The target is a PDZ domain-containing protein from Oceanobacillus.

Target sequence: MGIVHSSAKGNIGTEVLQVKESSTADTAEIKPNDIILEMDGDKITGYEAFELTLNKRAVHSYVHLIILRKNKRISVNCMVDNYPETY

Starting nanobody, numbered sequentially along the chain: QVQLQESGGGLVQPGGSLRLSCAASGRTFSISLMGWFRQAPGKGREFVASISSSGSYTDYTDSVKGRFTISRDNAKNTMYLQMNNLKPEDTATYYCARIQELDLDDYSVKDAHWGQGTQVTVSS

Backbone model:
């Protein structure tokens, strides 16, 4: 997915700190300071919950995210890219 | 480029059913958040339903919950809206949309591509 993230306050979501250019997160227009709240209906409590939930998904599949951006909840799709084809 | 073509609209009596289809051209359907919106004469366009690329997430406006069902068939690049128990207030032009981002508080959209619309008329 190509993000640097850390647990948000209160164990409510994981905060996006950086988005790697041309990553699948960048293509989905995920931004720094977004907080990822849900993945495919599973609540994301923080860093580890995000990584565990993401790691169960197939490479090149799409996940549905609910993110918090500027106090608004936003629905987006994003591709899973745990194993990029190029380095 | 994405082209969207709605079909399946028509005239029905109250209590009737219709199934709308949205056929997409291009390669982006199976990866896109998709939705249905409607616009009655003299009113703004309003959100009806949305569905995630896999179909695992769906959302509906309150007035259609329990009556309408959104679905998709990614192998056929087609999204559907099954509309049951239709009411006169459902009369509108229905648009399908490919959506980049959907605001869940006010249902505004970012970078949406719209179809041309199909008319649904519910009258006795």

Every structure and outcome described here was predicted by computation, and none was measured.

The first design carried E101Q+D111G in the binder's CDR3, and the modelled interface improved. Glu101 had formed a salt bridge with the target's Arg69, but both it and Asp111 lay near the target's negatively charged Glu29. Gln101 hydrogen-bonded to Arg69 and to the backbone of Ala28 and Glu29 while still resting against Ile74 and Val76, and Gly111 made no lasting contact. Relief of charge repulsion probably helped, though the credit cannot be divided between the substitutions. This design became the parent.

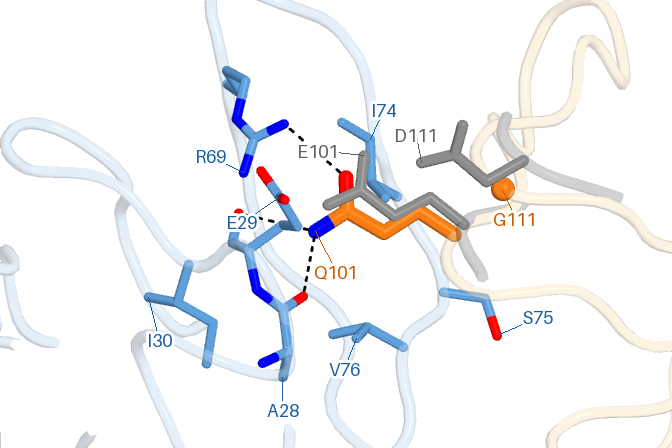
E101Q+D111G near the target's Ala28, Glu29 and Arg69, with old side chains in gray, new ones in orange and target residues in blue. Here and below, any dashes link polar atoms that lie close in one sampled model; the text follows the consensus of the predictions, so the two can differ.

With S53H+Y57S in CDR2, the modelled interface deteriorated. His53 traded serine's hydrogen bond with the target's Asn77 for one to the backbone of Tyr62, and lay against Tyr62, Val63, His64 and Asn77. Ser57, however, only grazed the target's His64, whereas the tyrosine had covered both His64 and Ile66. Losing that aromatic surface may have outweighed the new contacts.

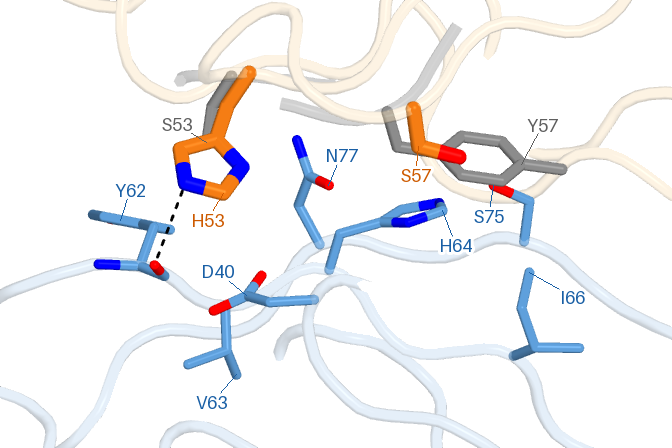
S53H+Y57S beside the target's Tyr62, His64, Ile66 and Asn77.

L33Y+L102S made the modelled interface deteriorate sharply. In the parent, both leucines met the target's Ser75: Leu33 in CDR1 leaned against it, and Leu102 in CDR3 formed a backbone-to-backbone hydrogen bond with it. The new design could not be placed on the target with confidence, so there were no reliable contacts to show which substitution did the damage.

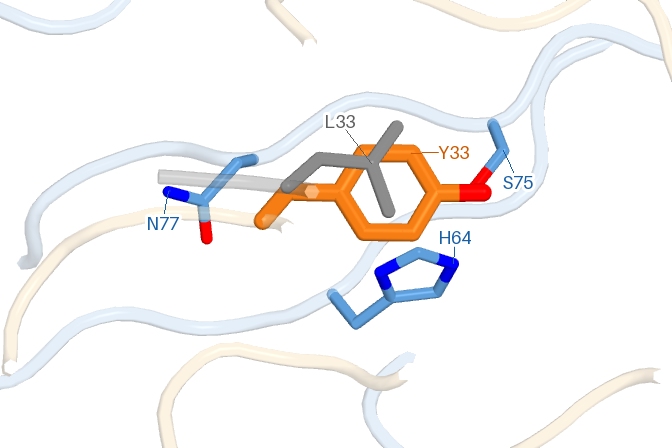
L33Y with the target's His64, Ser75 and Asn77.

The next design, S52L+Y57F in CDR2, also brought a large deterioration. Leu52 touched the target's His64 as the serine had, but Phe57 left His64 and Ile66 for Asp40, and the binder's Leu33 lost its contact with Ser75. The bulkier leucine may have displaced the ring, or the tyrosine hydroxyl may have helped to position it.

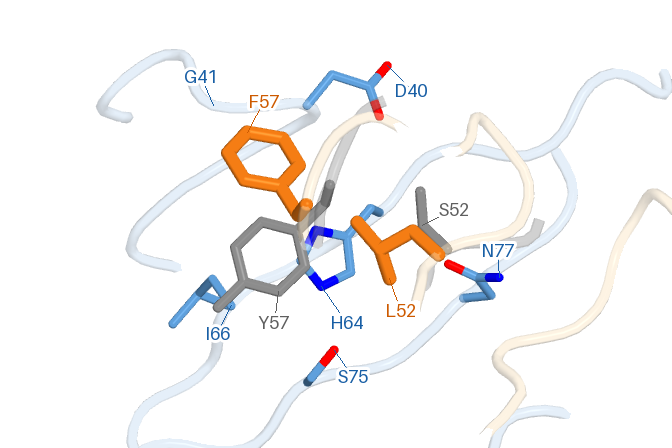
S52L+Y57F near the target's Asp40, His64 and Ile66.

Under S53D+L102A, the modelled interface deteriorated severely. Asp53 still touched the target's Asn77 but lacked serine's hydrogen bond to it, while Ala102 preserved the backbone bond with Ser75. These modest changes do not explain so large a loss. One possibility is that the leucine side chain supports the shape of CDR3.

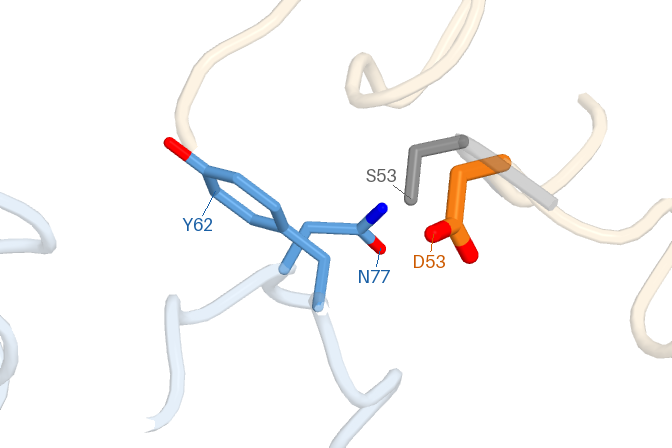
S53D beside the target's Tyr62 and Asn77.

In CDR1, I31T+S32G improved the modelled interface. Thr31 sat against the target's Tyr62 as isoleucine had, and Gly32, like the serine before it, only brushed Asn77. The contacts therefore offer no explanation, although glycine permits backbone angles that might let the loop settle more comfortably. Both substitutions were carried forward into the new parent.

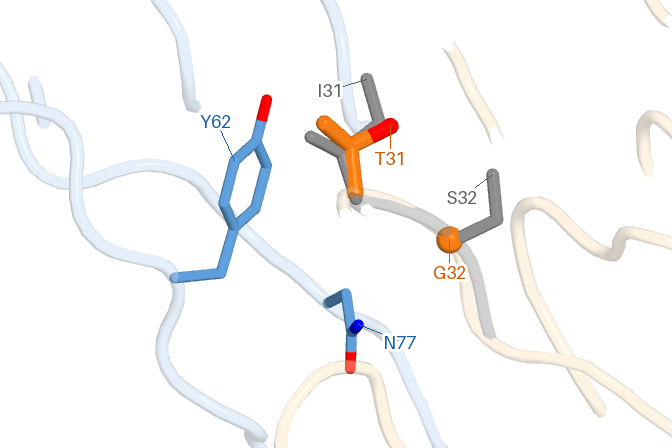
I31T+S32G beside the target's Tyr62 and Asn77.

When S53R+S56Q was introduced into CDR2, the modelled interface deteriorated. Ser53 only skimmed the target's Tyr62 and Asn77 in this parent, and Arg53 made fuller contact with Tyr62. Gln56 gave up serine's faint contact with the target's Asp40. Elsewhere, the binder's Tyr57 gained contact with Asp40, including a hydrogen bond to its backbone, while Leu104 came away from Ile66. The longer side chains may have shifted the binder at the expense of that hydrophobic contact.

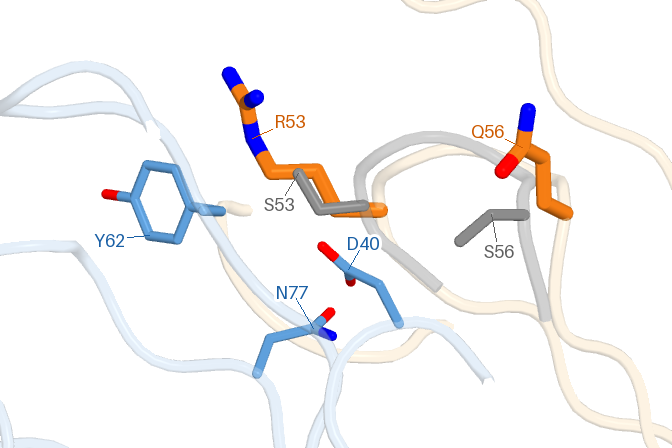
S53R+S56Q with the target's Asp40, Tyr62 and Asn77.

T31I+Q101E restored two starting residues, and the modelled interface deteriorated. Ile31 touched the target's Tyr62 just as threonine had. Glu101 regained the salt bridge with Arg69 and stayed against Ile74 and Val76, but lost the hydrogen bonds to the backbone of Ala28 and Glu29. A glutamine amide can donate hydrogen bonds to backbone carbonyls, which a charged carboxylate cannot. That may matter more here than a salt bridge, though position 31 could also have contributed.

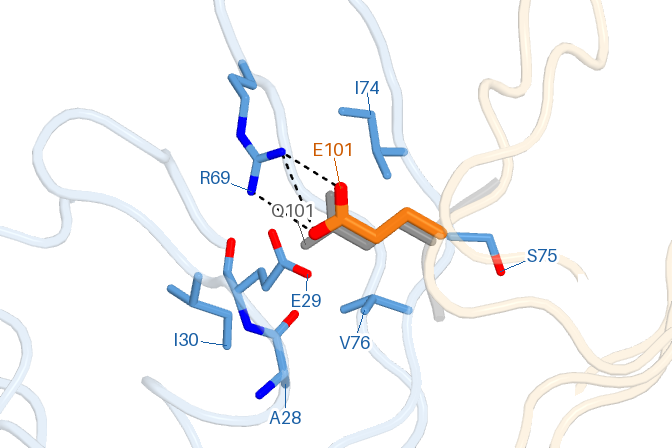
Q101E among the target's Ala28, Glu29, Arg69, Ile74 and Val76.

A steep deterioration followed S53P+Y57I in CDR2. Pro53 rested against the target's Asn77, which serine had only skimmed. Ile57 kept contact with His64 but met Asp40 in place of Ile66, and the binder's Leu33 parted from Ser75. Proline may have distorted the loop, and, as with serine and phenylalanine, the replacement for Tyr57 failed to cover Ile66.

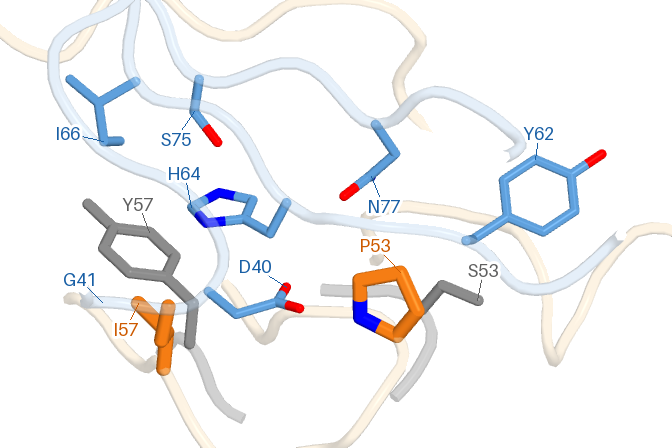
S53P+Y57I near the target's Asp40, His64, Ile66 and Asn77.

With Q101N+L102N in CDR3, the modelled interface deteriorated drastically. The parent's Gln101 had linked the target's Ala28, Glu29 and Arg69, and Leu102 had paired with the backbone of Ser75. No dependable binding arrangement emerged for the new design. Asparagine is one methylene shorter than glutamine and might not span those partners at 101, while at 102 it puts a polar group in place of a hydrophobic one.

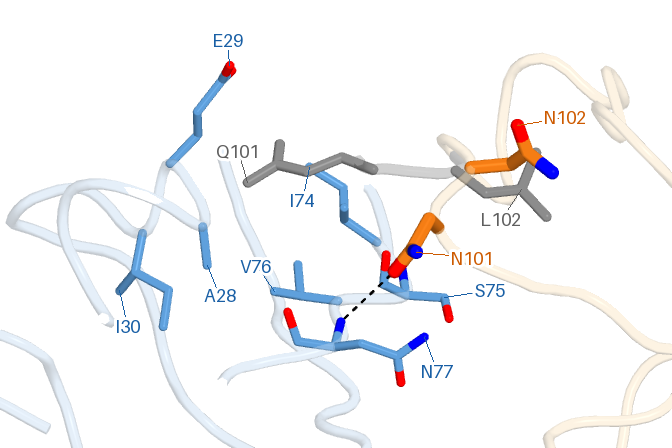
Q101N+L102N with the target's Ala28, Glu29, Ile74, Ser75 and Val76.

The single CDR3 substitution L104Q caused the modelled interface to deteriorate. Like leucine, Gln104 lay against the target's Ile66, Arg73, Ile74 and Ser75 and kept the backbone bond with Arg73. The binder's Ser53 even gained contacts with Tyr62 and Asn77. Since the neighbours of position 104 were unchanged, the likely cost was chemical: a polar amide is poorly compensated for shedding water beside a hydrocarbon such as Ile66.

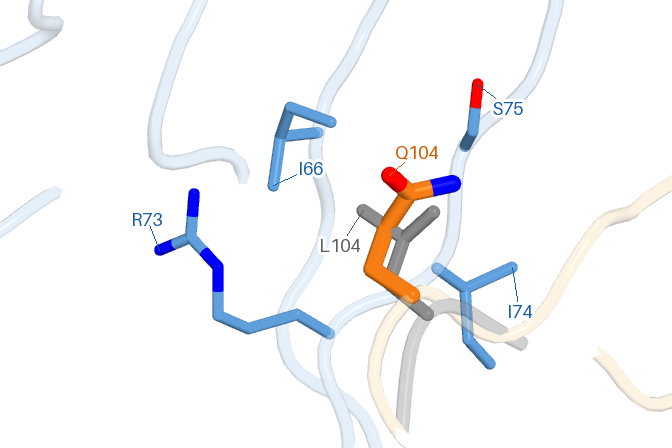
L104Q against the target's Ile66, Arg73, Ile74 and Ser75.

L102Y+L104Y placed two aromatic rings in CDR3, and the modelled interface deteriorated greatly. The backbone bonds to the target's Ser75 and Arg73 survived, and Tyr102 added contact with Ser75. Tyr104 still touched Ile66 and Arg73 but lost Ile74 and Ser75. The rigid rings may fit poorly along this strand, although neither was tested alone.

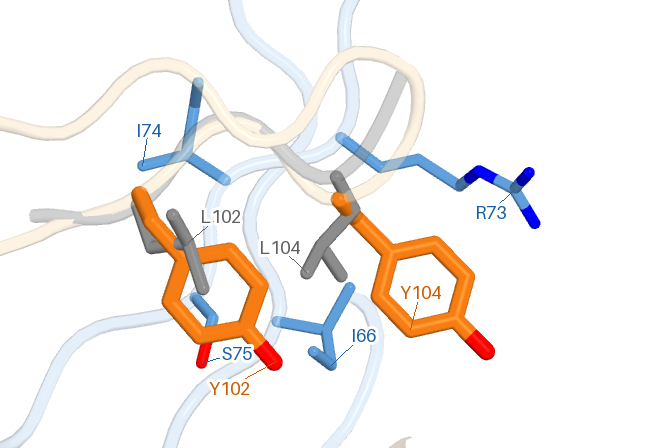
L102Y+L104Y along the target's Ile66, Arg73, Ile74 and Ser75.

After T31M in CDR1, the modelled interface deteriorated. Thr31 had rested against the target's Tyr62, whereas Met31 found no stable partner, and a new backbone hydrogen bond between the binder's Leu33 and the target's Asn77 did not make up the difference. Threonine and isoleucine both held Tyr62, which suggests that a compact, beta-branched side chain sits here better than a long, flexible one.

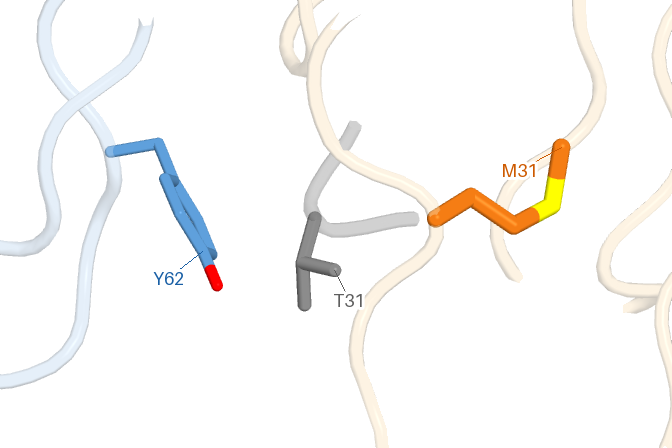
T31M beside the target's Tyr62.

Q100L in CDR3 improved the modelled interface. Gln100 had hydrogen-bonded to the backbone of the target's Thr27 and touched Glu29. Leu100 gave up that bond and nestled against Ala28 and Glu29. Covering alanine's methyl group and the aliphatic part of glutamate was plausibly worth more than a hydrogen bond for which water can compete. This design became the parent.

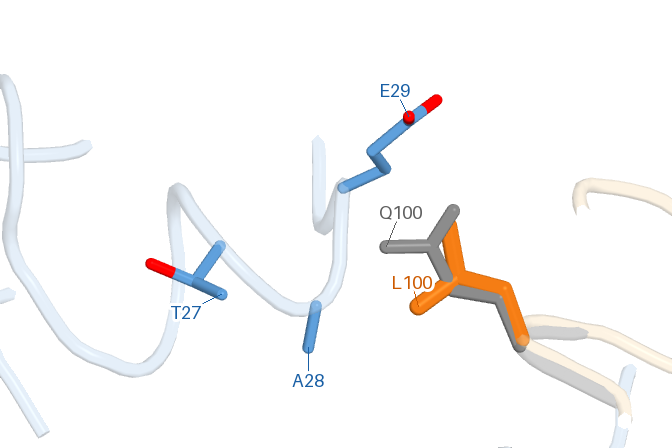
Q100L beside the target's Thr27, Ala28 and Glu29.

With S56D in CDR2, the modelled interface deteriorated. Serine's light touch on the target's Asp40 disappeared, and the binder's Leu104 lost contact with Ile66. Repulsion between the two aspartates is plausible, but the same losses had appeared in the design containing neutral Gln56, so simply outgrowing serine may be part of the problem.

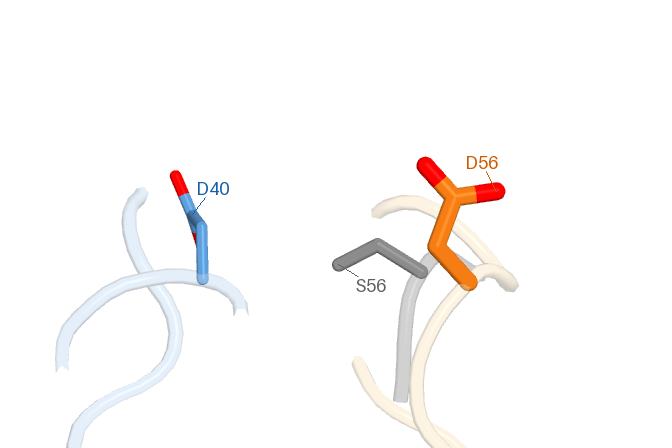
S56D near the target's Asp40.

L104M in CDR3 left the modelled interface essentially unchanged. Met104 kept leucine's contacts with the target's Ile66, Arg73 and Ser75, along with the backbone bond to Arg73, and also touched Ile74. Meanwhile the binder's Tyr57 lost Ile66, and Asp105 lost its hydrogen bond to the backbone of Arg73. Set beside the glutamine and tyrosine designs, this suggests that the site accepts nonpolar side chains of roughly leucine's size. The parent was retained.

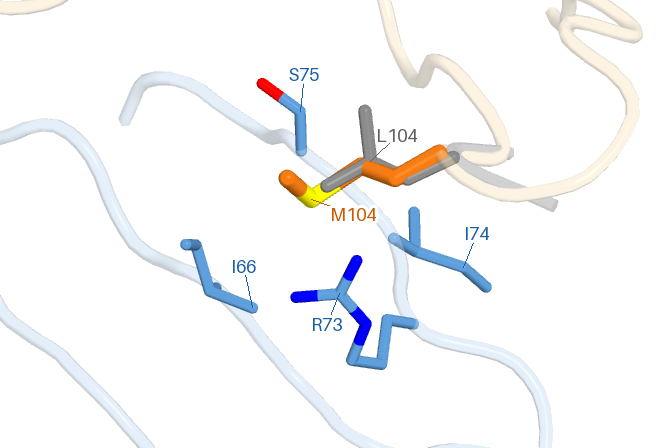
L104M against the target's Ile66, Arg73, Ile74 and Ser75.

L100F in CDR3 produced a large deterioration in the modelled interface. Phe100 lost leucine's contact with the target's Ala28 and only grazed Glu29, Ser75 and Val76. Further along the binder's loop, Asp103 no longer lay against the target's Lys72, and Asp105 lost its bond to the backbone of Arg73. The ring was probably too bulky for the space that leucine filled, and so disturbed the rest of CDR3.

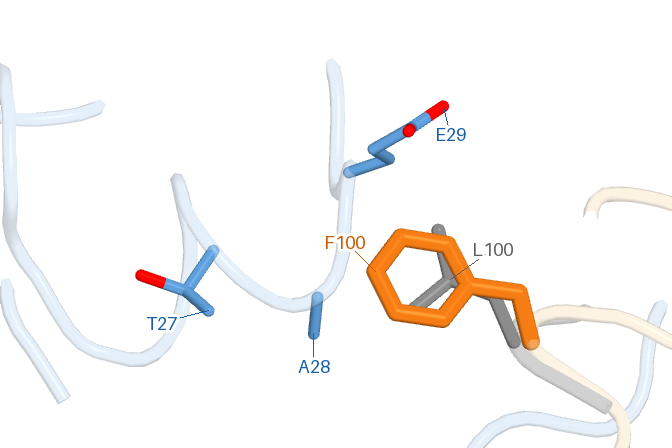
L100F near the target's Thr27, Ala28 and Glu29.

The best design overall carried I31T+S32G+Q100L+E101Q+D111G. Its modelled interface was predicted with confidence and was greatly improved over that of the starting nanobody.

Final sequence: QVQLQESGGGLVQPGGSLRLSCAASGRTFSTGLMGWFRQAPGKGREFVASISSSGSYTDYTDSVKGRFTISRDNAKNTMYLQMNNLKPEDTATYYCARILQLDLDDYSVKGAHWGQGTQVTVSS

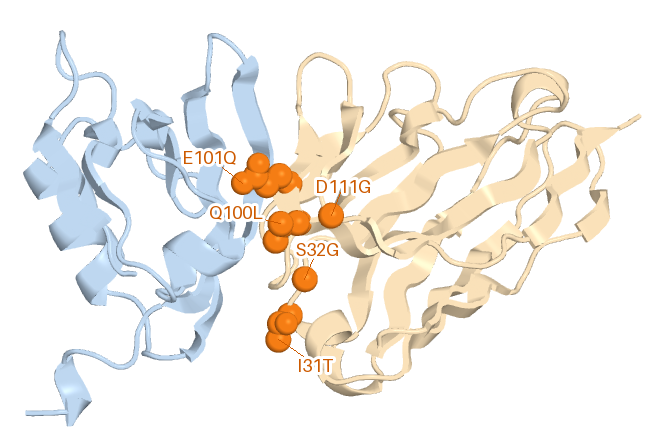
The whole final complex, with the target in pale blue, the binder in pale orange and the side chains that differ from the start as orange spheres.

For this target, the predictions favor a CDR3 that runs along the strand from Lys72 to Val76, with binder positions 102 and 104 bonding to the backbone of Ser75 and Arg73. They favor leucine at 100 against the target's Ala28 and Glu29, glutamine at 101 to link that backbone with Arg69, and leucine or methionine at 104 against Ile66. Leu102 is worth keeping, since every design that replaced it deteriorated greatly, although each carried a second substitution. The binder's Asp103 and Lys110, never varied, supplied salt bridges to the target's Lys72 and Glu29.

Outside CDR3, the predictions favor threonine at 31 against the target's Tyr62, glycine at 32, whose backbone bonded to Asn77 in the final model, and leucine at 33 against Ser75. In CDR2 they favor serines at 52, 53 and 56, with Tyr57 covering the target's His64 and Ile66, though most of this evidence came from paired substitutions. They argue against phenylalanine at 100, glutamine at 104, methionine at 31 and aspartate at 56 and, less directly, against acidic residues near the target's Glu29 and aromatic rings at 102 and 104.